The target is the molybdopterin synthase sulfur carrier subunit from an unclassified alphaproteobacterium.

Target sequence: MNITIQFYGAFRKLGSSQRITCESPSSIAQIKSVLSSILGEGHKALIKDSVMANDTDILPNDYILMKDCTLSILPPVCGG

Starting antibody Fv, numbered sequentially along each chain: VH: EVQLEQSGAELMKPGASVKISCKATGYDENDLVSEWIKQRPGHSLEWIGEIDLVEGETYYNEKVKGKVTFTADASSNTAYMQLSSLTSEDSAVYYCARNNWYRRYWGQGTTLTVSS VL: DIELTQSPATLSVTPGDSVSLSCRASQSVELLLHWYQQKSHESPRLLIKYASTLLSGIPSRFSGSGSGTDFTLSINSVETEDFGVYFCQQDDLYTSTFGGGTKLDIK

Predicted starting complex, target first:
């Protein structure tokens, strides 16, 4: 299963997006874990505190993905 | 391969303003944030802040608030830094930088000399 | 504000020596600590990201270790091309701080 994660806010310092490969099915929590491995474990806390969304909804950590899709990751704002 | 080209050296008087540019060529669409770093002769690197060229979002080092303004032209892939009310403490080499998750790219630096 | 303190300020060695450079943060930065090399009249070059991850194309004689507040850059068997100034950087994707640098000189 191929997931494309669009970067917003502070994540844009690392690029505009990241494609990941993971097992089907996978939870949002598992997607965040894979992303942490790719971007570096130093960003694990930021990724954990960030919101994942699709085109219509914010997706909780236990939400299950079954097929290829595009997600957005939105970090906490820094007062600005 | 990404290359960052900065505008040329500047000789300025105290109290003036200057605008330094940083143009990226060969750039990956994933490299959207331009950072600015100051280095005075014999001193360390000092992070000034950053701008997202597409969204226009900026972050400034608190120590430079009111002195520095970032702007950008996304269509030409060029970031700008304006320094105002120049003093001799602003004399330094100024670098722009961008990174992706693999590498960090630096401009060649722009030397600013503020002389009375 | 996070302060990074590098030590020693200058280290004089002979090619072939092994060295360790220290960077200490005033508060925990977890693994968000990076190392740069800057040679005279050149822009800095990133060597190590996230405390210990060596960038592609950087010689394996460079290594990084540490987490939290205490970090070390090690060069095993210094070569003549390694002389220059080494900076540590903290970067949490919002703000950034650099250390004062360690100058690695030929003895």
């Amino acid at each position: 299963m191929n997931i494309t994660i669009q970067f917003y806010g502070a994540f844009r310092k690392l690029g505009s997006s990241q494609r990941i490969t993971c097992e089907s099915p996978s939870s949002i929590a598992q997607i965040k874990s894979v992303l942490s491995s790719i971007l570096g474990e130093g960003h694990k806390a930021l990724i954990k505190d960030s919101v994942m969304a699709n085109d219509t909804d914010i997706l909780p950590n236990d939400y299950i993905l079954m097929k290829d899709c595009t997600l957005s990751i939105l970090p906490p704002v820094c007062g600005g | 391969e990404v290359q960052l080209e900065q505008s040329g050296a500047e000789l300025m008087k105290p109290g003036a303003s200057v605008k330094i540019s940083c143009k990226a060529t060969g750039y990956d669409e994933n490299d959207l944030v331009s950072e600015w770093i100051k280095q005075r002769p014999g001193h360390s690197l000092e992070w000034i802040g950053e701008i997202d060229l597409v969204e226009g979002e900026t972050y400034y080092n608190e120590k430079v608030k009111g002195k520095v303004t970032f702007t950008a032209d996304a269509s030409s892939n060029t970031a700008y830094m304006q320094l105002s009310s120049l003093t001799s403490e602003d004399s330094a080499v100024y670098y722009c930088a961008r990174n992706n998750w693999y590498r960090r790219y630096w401009g060649q630096g722009t030397t600013l000399t503020v002389s009375s | 504000d996070i302060e990074l303190t590098q030590s020693p300020a200058t280290l004089s060695v002979t090619p072939g020596d092994s060295v360790s450079l220290s960077c200490r943060a005033s508060q925990s930065v977890e693994l968000l600590l990076h190392w740069y090399q800057q040679k005279s009249h050149e822009s800095p070059r990133l060597l190590i990201k996230y405390a210990s991850t060596l960038l592609s194309g950087i010689p394996s004689r460079f290594s990084g270790s540490g987490s939290g507040t205490d970090f070390t850059l090690s060069i095993n068997s210094v070569e003549t091309e390694d002389f220059g100034v080494y900076f540590c950087q903290q970067d949490d994707l919002y703000t950034s701080t650099f250390g004062g640098g360690t100058k690695l000189d030929i003895k």

All structures and outcomes here are model predictions, not experimental results.

The first mutant combined VH L32P and VL E30G. VH L32, in CDR-H1, had packed against target S16, while VL E30, in CDR-L1, had only grazed target G42 and A45. Applied to the starting design, the pair was predicted to strongly disfavor binding. The model could not place the mutant with confidence. Proline restricts a backbone and glycine loosens it, so either could have disturbed its loop. Both were dropped.

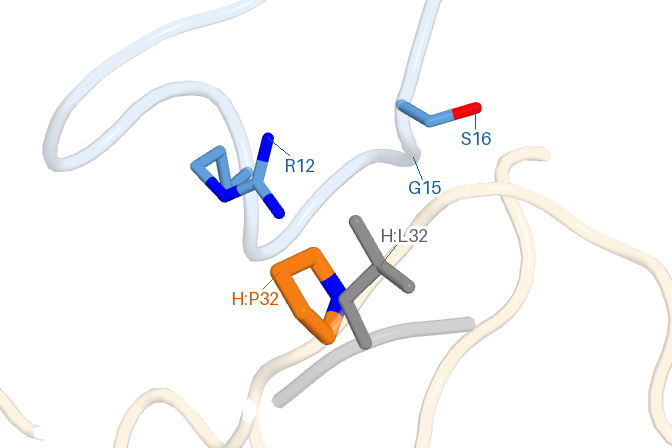
VH L32P overlaid on the earlier pose near target R12, G15 and S16, with the old side chain gray, the new one orange and target residues blue. Throughout, dashed lines are the polar contacts of just the one model drawn; only those that persist from model to model count as bonds in the text.

Next came VH D52V with VL Y50F. VH D52, in CDR-H2, had formed a salt bridge with target R12, and VL Y50, in CDR-L2, had packed on and hydrogen-bonded to target H43. After these substitutions, predicted affinity was much lower, and no reliable pose emerged. Valine cannot pair with arginine's charge, and phenylalanine lacks tyrosine's hydroxyl, so either loss could have been responsible. The starting sequence remained the working design.

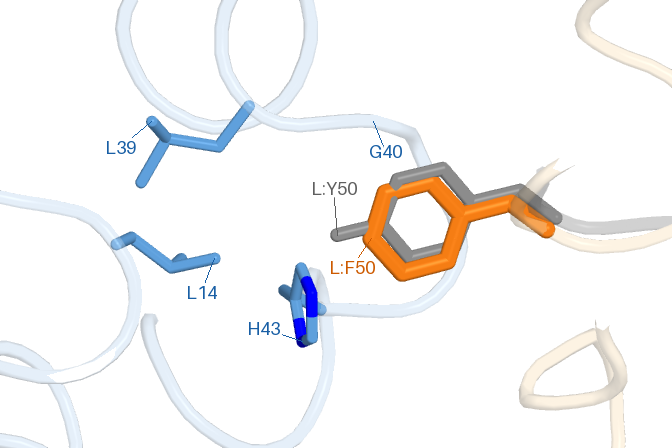
VL Y50F overlaid on the earlier pose, with target L14, L39, G40 and H43.

VL L31D changed a CDR-L1 leucine that had made only glancing contact with target E41 and G42. Per the model, binding moved upward. The aspartate packed on target G40 and E41 and hydrogen-bonded to the backbone of E41 and G42. These two residues begin a helical stretch, where exposed amides suit a short carboxylate, so the gain probably came from capping the helix. Nearby, VL E30 settled against target G42, VL L32 met H43, and VL Y50 traded its hydrogen bond with H43 for one to the L39 backbone. VH N30 lost its packing on target G15, and VL Y94 its bond to the P76 backbone. This mutant became the working design.

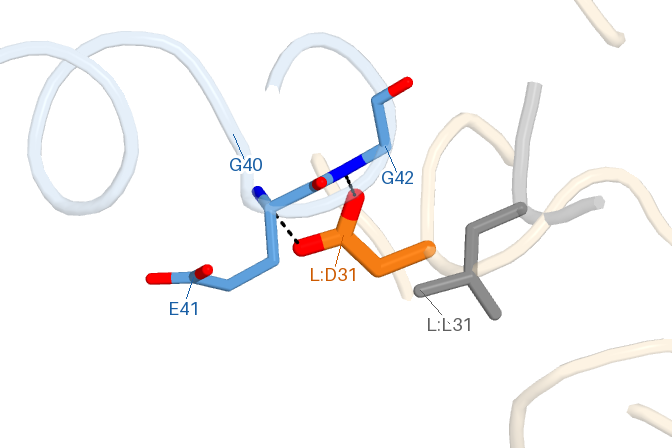
VL L31D with target G40, E41 and G42.

VL Y50I replaced the tyrosine that now bonded to the target L39 backbone and lay against L39 and G40. The substitution was expected to weaken binding greatly, and the model found no dependable pose. Isoleucine offers neither the reach of the flat ring nor a hydrogen-bond donor, which suggests that hydrophobicity alone was not enough here. The tyrosine stayed.

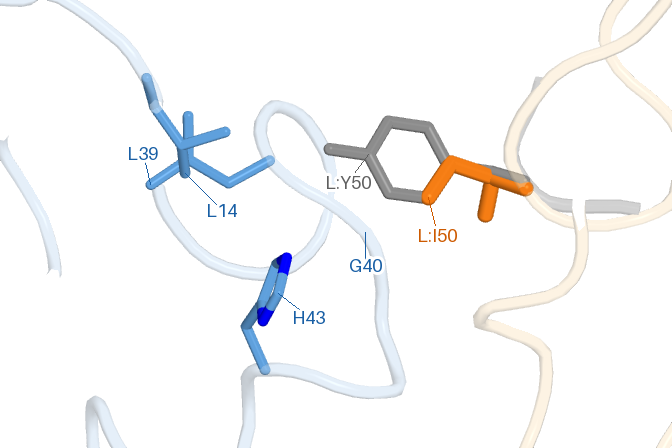
VL Y50I overlaid on the earlier pose, with target L14, L39, G40 and H43.

The next mutant paired VL L32I with VL L93Y. VL L32 had rested on target G42 and H43, and VL L93, in CDR-L3, had nestled among target A10, F11, K13, L14 and H43. Applied to the working design, the pair heavily disfavored modelled binding. No trustworthy pose was available to inspect. Tyrosine may have been too large for the pocket that leucine filled, although isoleucine's branching close to the backbone could also have interfered. Neither was kept.

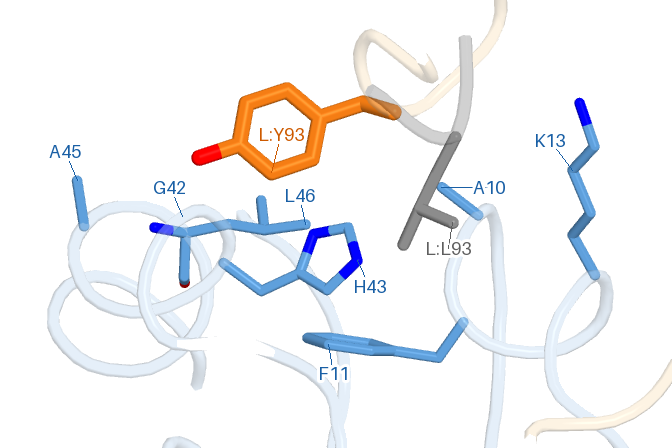
VL L93Y overlaid on the earlier pose, with target A10, F11, K13, G42, H43, A45 and L46.

VL L32F with VL L93H changed the same leucines, the one on target G42 and H43 and the one in the pocket beside F11 and L14. Computed affinity was far lower, again without a convincing pose. Rigid rings may fit poorly where leucine had fitted, and histidine adds polarity to a largely nonpolar site. Since both positions changed together each time, their effects could not be separated. Both leucines were retained.

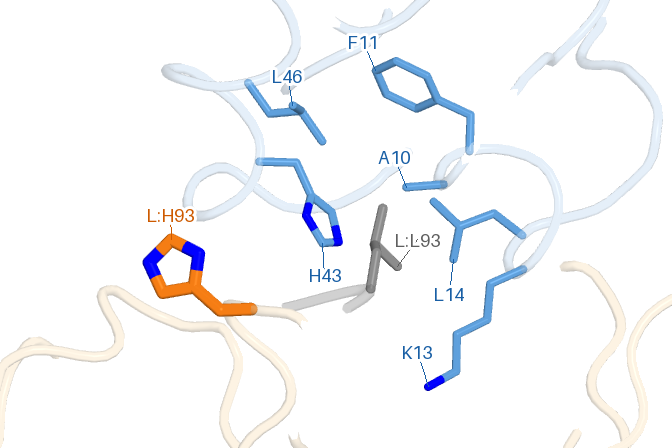
VL L93H overlaid on the earlier pose, with target A10, F11, K13, L14, H43 and L46.

VL Y50R returned to the tyrosine that packed on target L39 and G40 and bonded to the L39 backbone. Per the model, binding moved downward from the working design. The arginine only brushed those residues, and the hydrogen bond was gone. Its length and polarity may explain why it did less harm than isoleucine, but a flexible chain apparently could not stand in for the ring and its well-placed hydroxyl. It was not adopted.

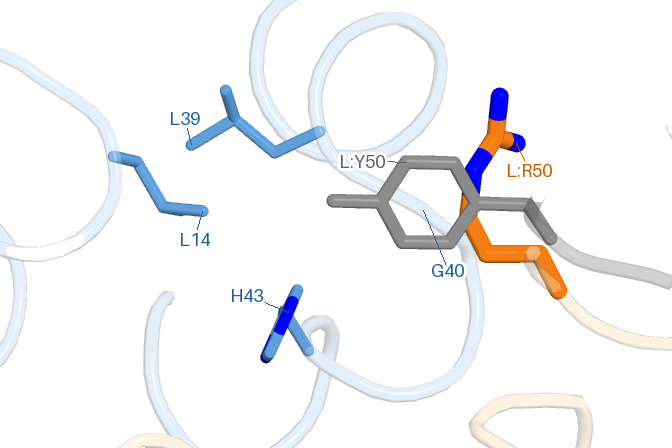
VL Y50R with target L14, L39, G40 and H43.

VH N99P and VH W101I were made together in CDR-H3. VH N99 had hydrogen-bonded to the target K13 backbone. VH W101 had packed on target Q18 and I38, hydrogen-bonded to Q18, and shared a backbone-to-backbone bond with L14. The pair was expected to improve binding. The proline packed on target K13, while the isoleucine kept the L14 bond and packed on I38 and L39, leaving Q18. VH N30 also regained target G15, and VL D91 packed on K13. Proline may have stiffened the loop, and isoleucine may have better matched the aliphatic patch, but neither was tested alone. Both entered the working design.

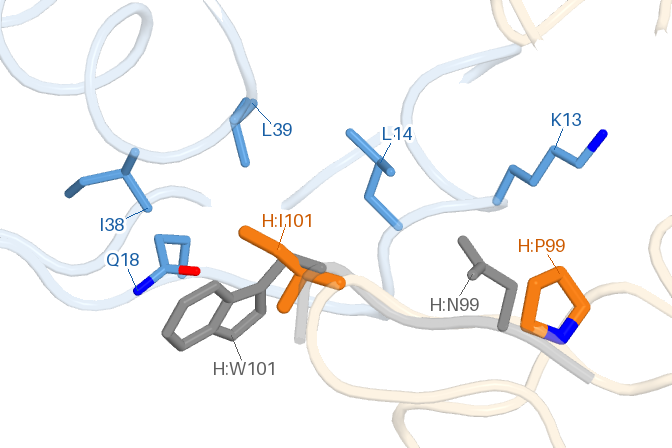
VH W101I and VH N99P with target K13, L14, Q18, I38 and L39.

VH N30D altered a CDR-H1 asparagine that had packed on target G15 and hydrogen-bonded to both the side chain and backbone of S16. Applied to the working design, it was predicted to be roughly binding-neutral. The aspartate kept only the bond to the S16 side chain. Its similar size and ability to accept that bond were perhaps sufficient. The working design was unchanged.

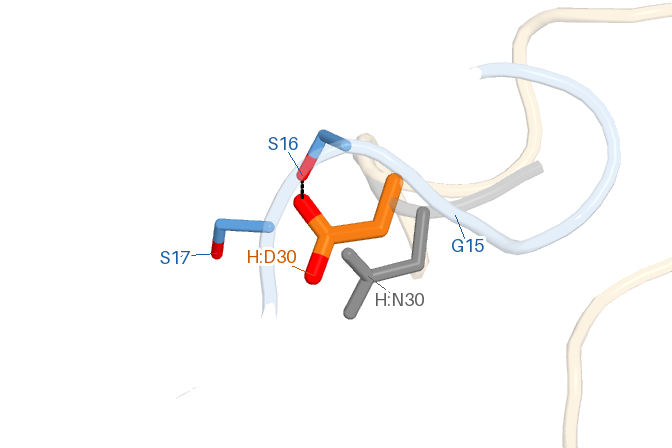
VH N30D with target G15, S16 and S17.

VH P99L was then combined with VH N100K. The proline had packed on target K13, and the asparagine had lightly touched K13, L14 and G15. After the substitutions, predicted affinity was lower. The leucine reached target K13 and L14, but the lysine made no lasting contact. VH I101 lost its backbone bond with target L14, and VL D91 its packing on K13. A shift in the shape of CDR-H3 seems plausible, and added positive charge near target K13 may have contributed. The pair was discarded.

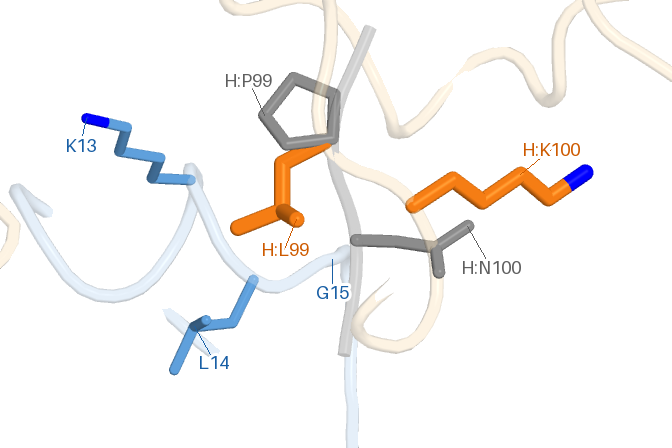
VH P99L and VH N100K with target K13, L14 and G15.

Another mutant joined VH N30D to VH D31L. VH N30 had engaged target G15 and S16, whereas VH D31 had no consistent contact with the target. Per the model, binding moved upward. This time the aspartate at VH 30 preserved all of the asparagine's interactions, while the leucine also stayed clear of the target. Since VH N30D alone had been neutral, the gain appeared to need VH D31L, by itself or in combination. The contacts did not explain it, though an effect on the loop's shape or charge is possible. Both were carried forward.

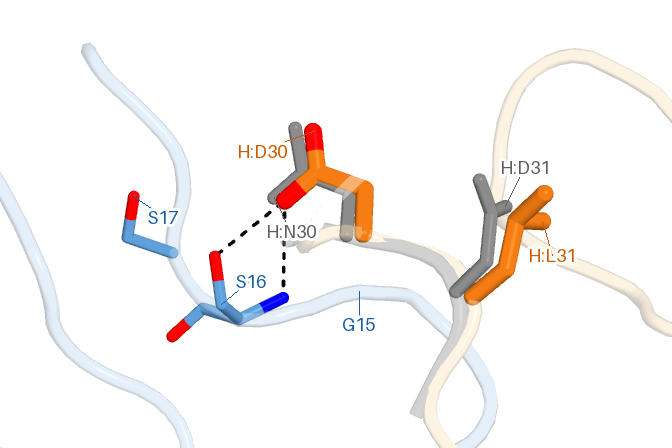
VH N30D and VH D31L with target G15, S16 and S17.

VL L93P changed only the leucine seated among target A10, F11, K13, L14 and H43. It was expected to weaken binding severely. The proline left that pocket and packed on target L46 instead. Although VL Y50 gained contact with target H43, VH D30 and VH I101 lost their bonds to the S16 and L14 backbones, and VH E35 stopped packing on K13. Together with the tyrosine and histidine mutants, this suggested that leucine's fit helped position both chains. The leucine stayed.

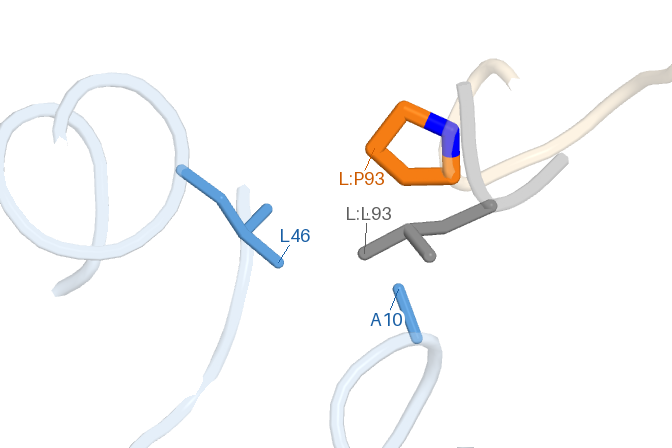
VL L93P with target A10 and L46, the earlier binder overlaid on the new pose.

VH E29P and VH E57I replaced glutamates in CDR-H1 and CDR-H2 that had skimmed target S16 and G9, respectively. Applied to the working design, the pair was about neutral for modelled binding. The new residues touched the same partners just as lightly, probably because both lay at the rim of the interface. Neither was taken up.

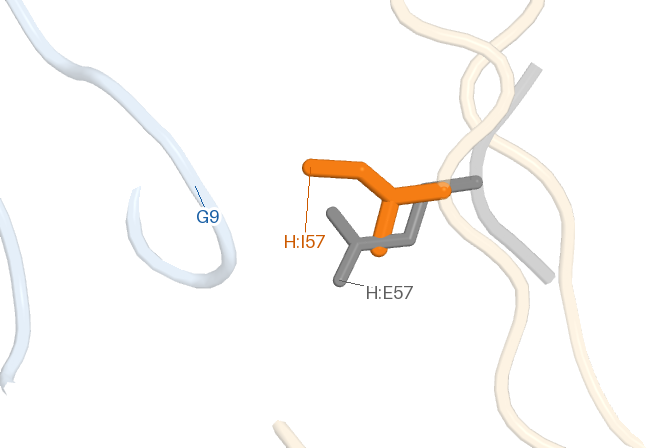
VH E57I with target G9.

VH E57I was also tried alone, replacing the glutamate that grazed target G9. Predicted affinity was essentially the same. The isoleucine remained peripheral, and a salt bridge gained between VH E55 and target R12 brought no clear benefit. This implied that the previous mutant had not concealed large opposing effects. The working design stood.

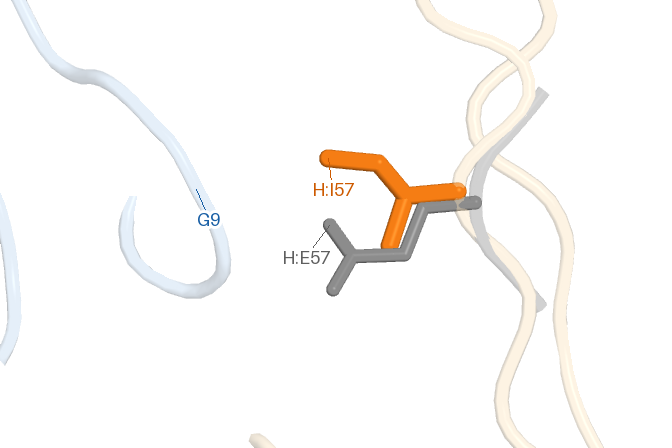
VH E57I with target G9.

VH Y102F was paired with VL D91S. VH Y102, in CDR-H3, had only brushed target Q18, while VL D91, in CDR-L3, had formed a salt bridge with target K13. Per the model, binding moved sharply downward. The phenylalanine made no persistent contact. The serine and the VL D92 backbone hydrogen-bonded to target K13, but VH E35 and VL L93 no longer packed on it. VL L93 gained target L46, and VH E55 bridged to R12, without making up the loss. Removing a countercharge from the enclosed lysine was the likelier cause, though it was not isolated. Neither substitution was kept.

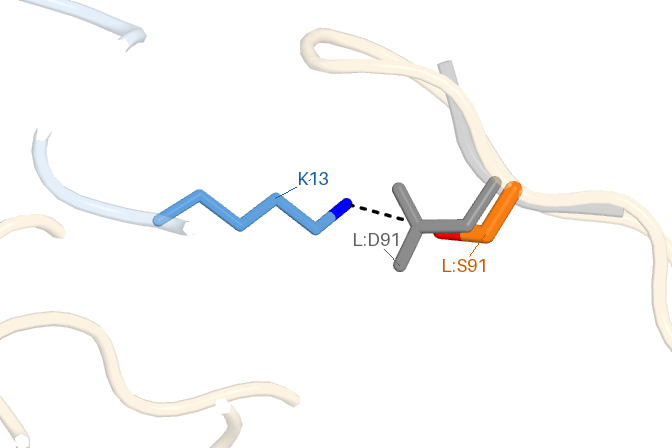
VL D91S with target K13.

The best design overall carried VH N30D, D31L, N99P and W101I, plus VL L31D. It was predicted to bind far better than the start, with moderate confidence in the modelled interface.

Final design: VH: EVQLEQSGAELMKPGASVKISCKATGYDEDLLVSEWIKQRPGHSLEWIGEIDLVEGETYYNEKVKGKVTFTADASSNTAYMQLSSLTSEDSAVYYCARPNIYRRYWGQGTTLTVSS VL: DIELTQSPATLSVTPGDSVSLSCRASQSVEDLLHWYQQKSHESPRLLIKYASTLLSGIPSRFSGSGSGTDFTLSINSVETEDFGVYFCQQDDLYTSTFGGGTKLDIK

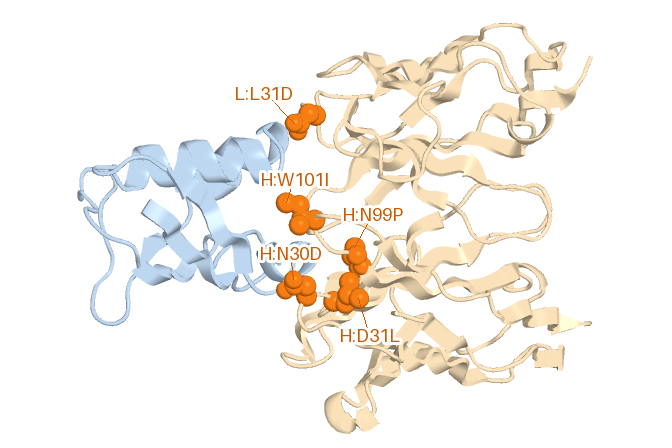
The final complex, with the target pale blue, the binder pale orange and side chains that differ from the start as orange spheres.

The predictions favor a binder that surrounds target K13 with carboxylates, here VH E35, VH E50 and VL D91, even with the like-charged VH R104 close by. They also favor an acid at VH 52 facing target R12. The pocket formed by target A10, F11, K13, L14 and H43 was best served by leucine at VL 93, with VL L32 alongside on G42 and H43.

Exposed target backbone supplied the other footholds: aspartate at VL 31 for E41 and G42, tyrosine at VL 50 for L39, and aspartate or asparagine at VH 30 for S16. In CDR-H3, the model preferred VH P99 together with VH I101, which packed on target I38 and L39 while keeping the backbone bond to L14. VH L31 appeared to help indirectly, and VH 29 and 57 tolerated the changes tried.

The predictions argue against replacing VL Y50 or VL L93. With less certainty, because these substitutions came in pairs, they also argue against neutralizing VH D52 or VL D91, changing VL L32, combining VH L32P with VL E30G, or combining VH P99L with VH N100K.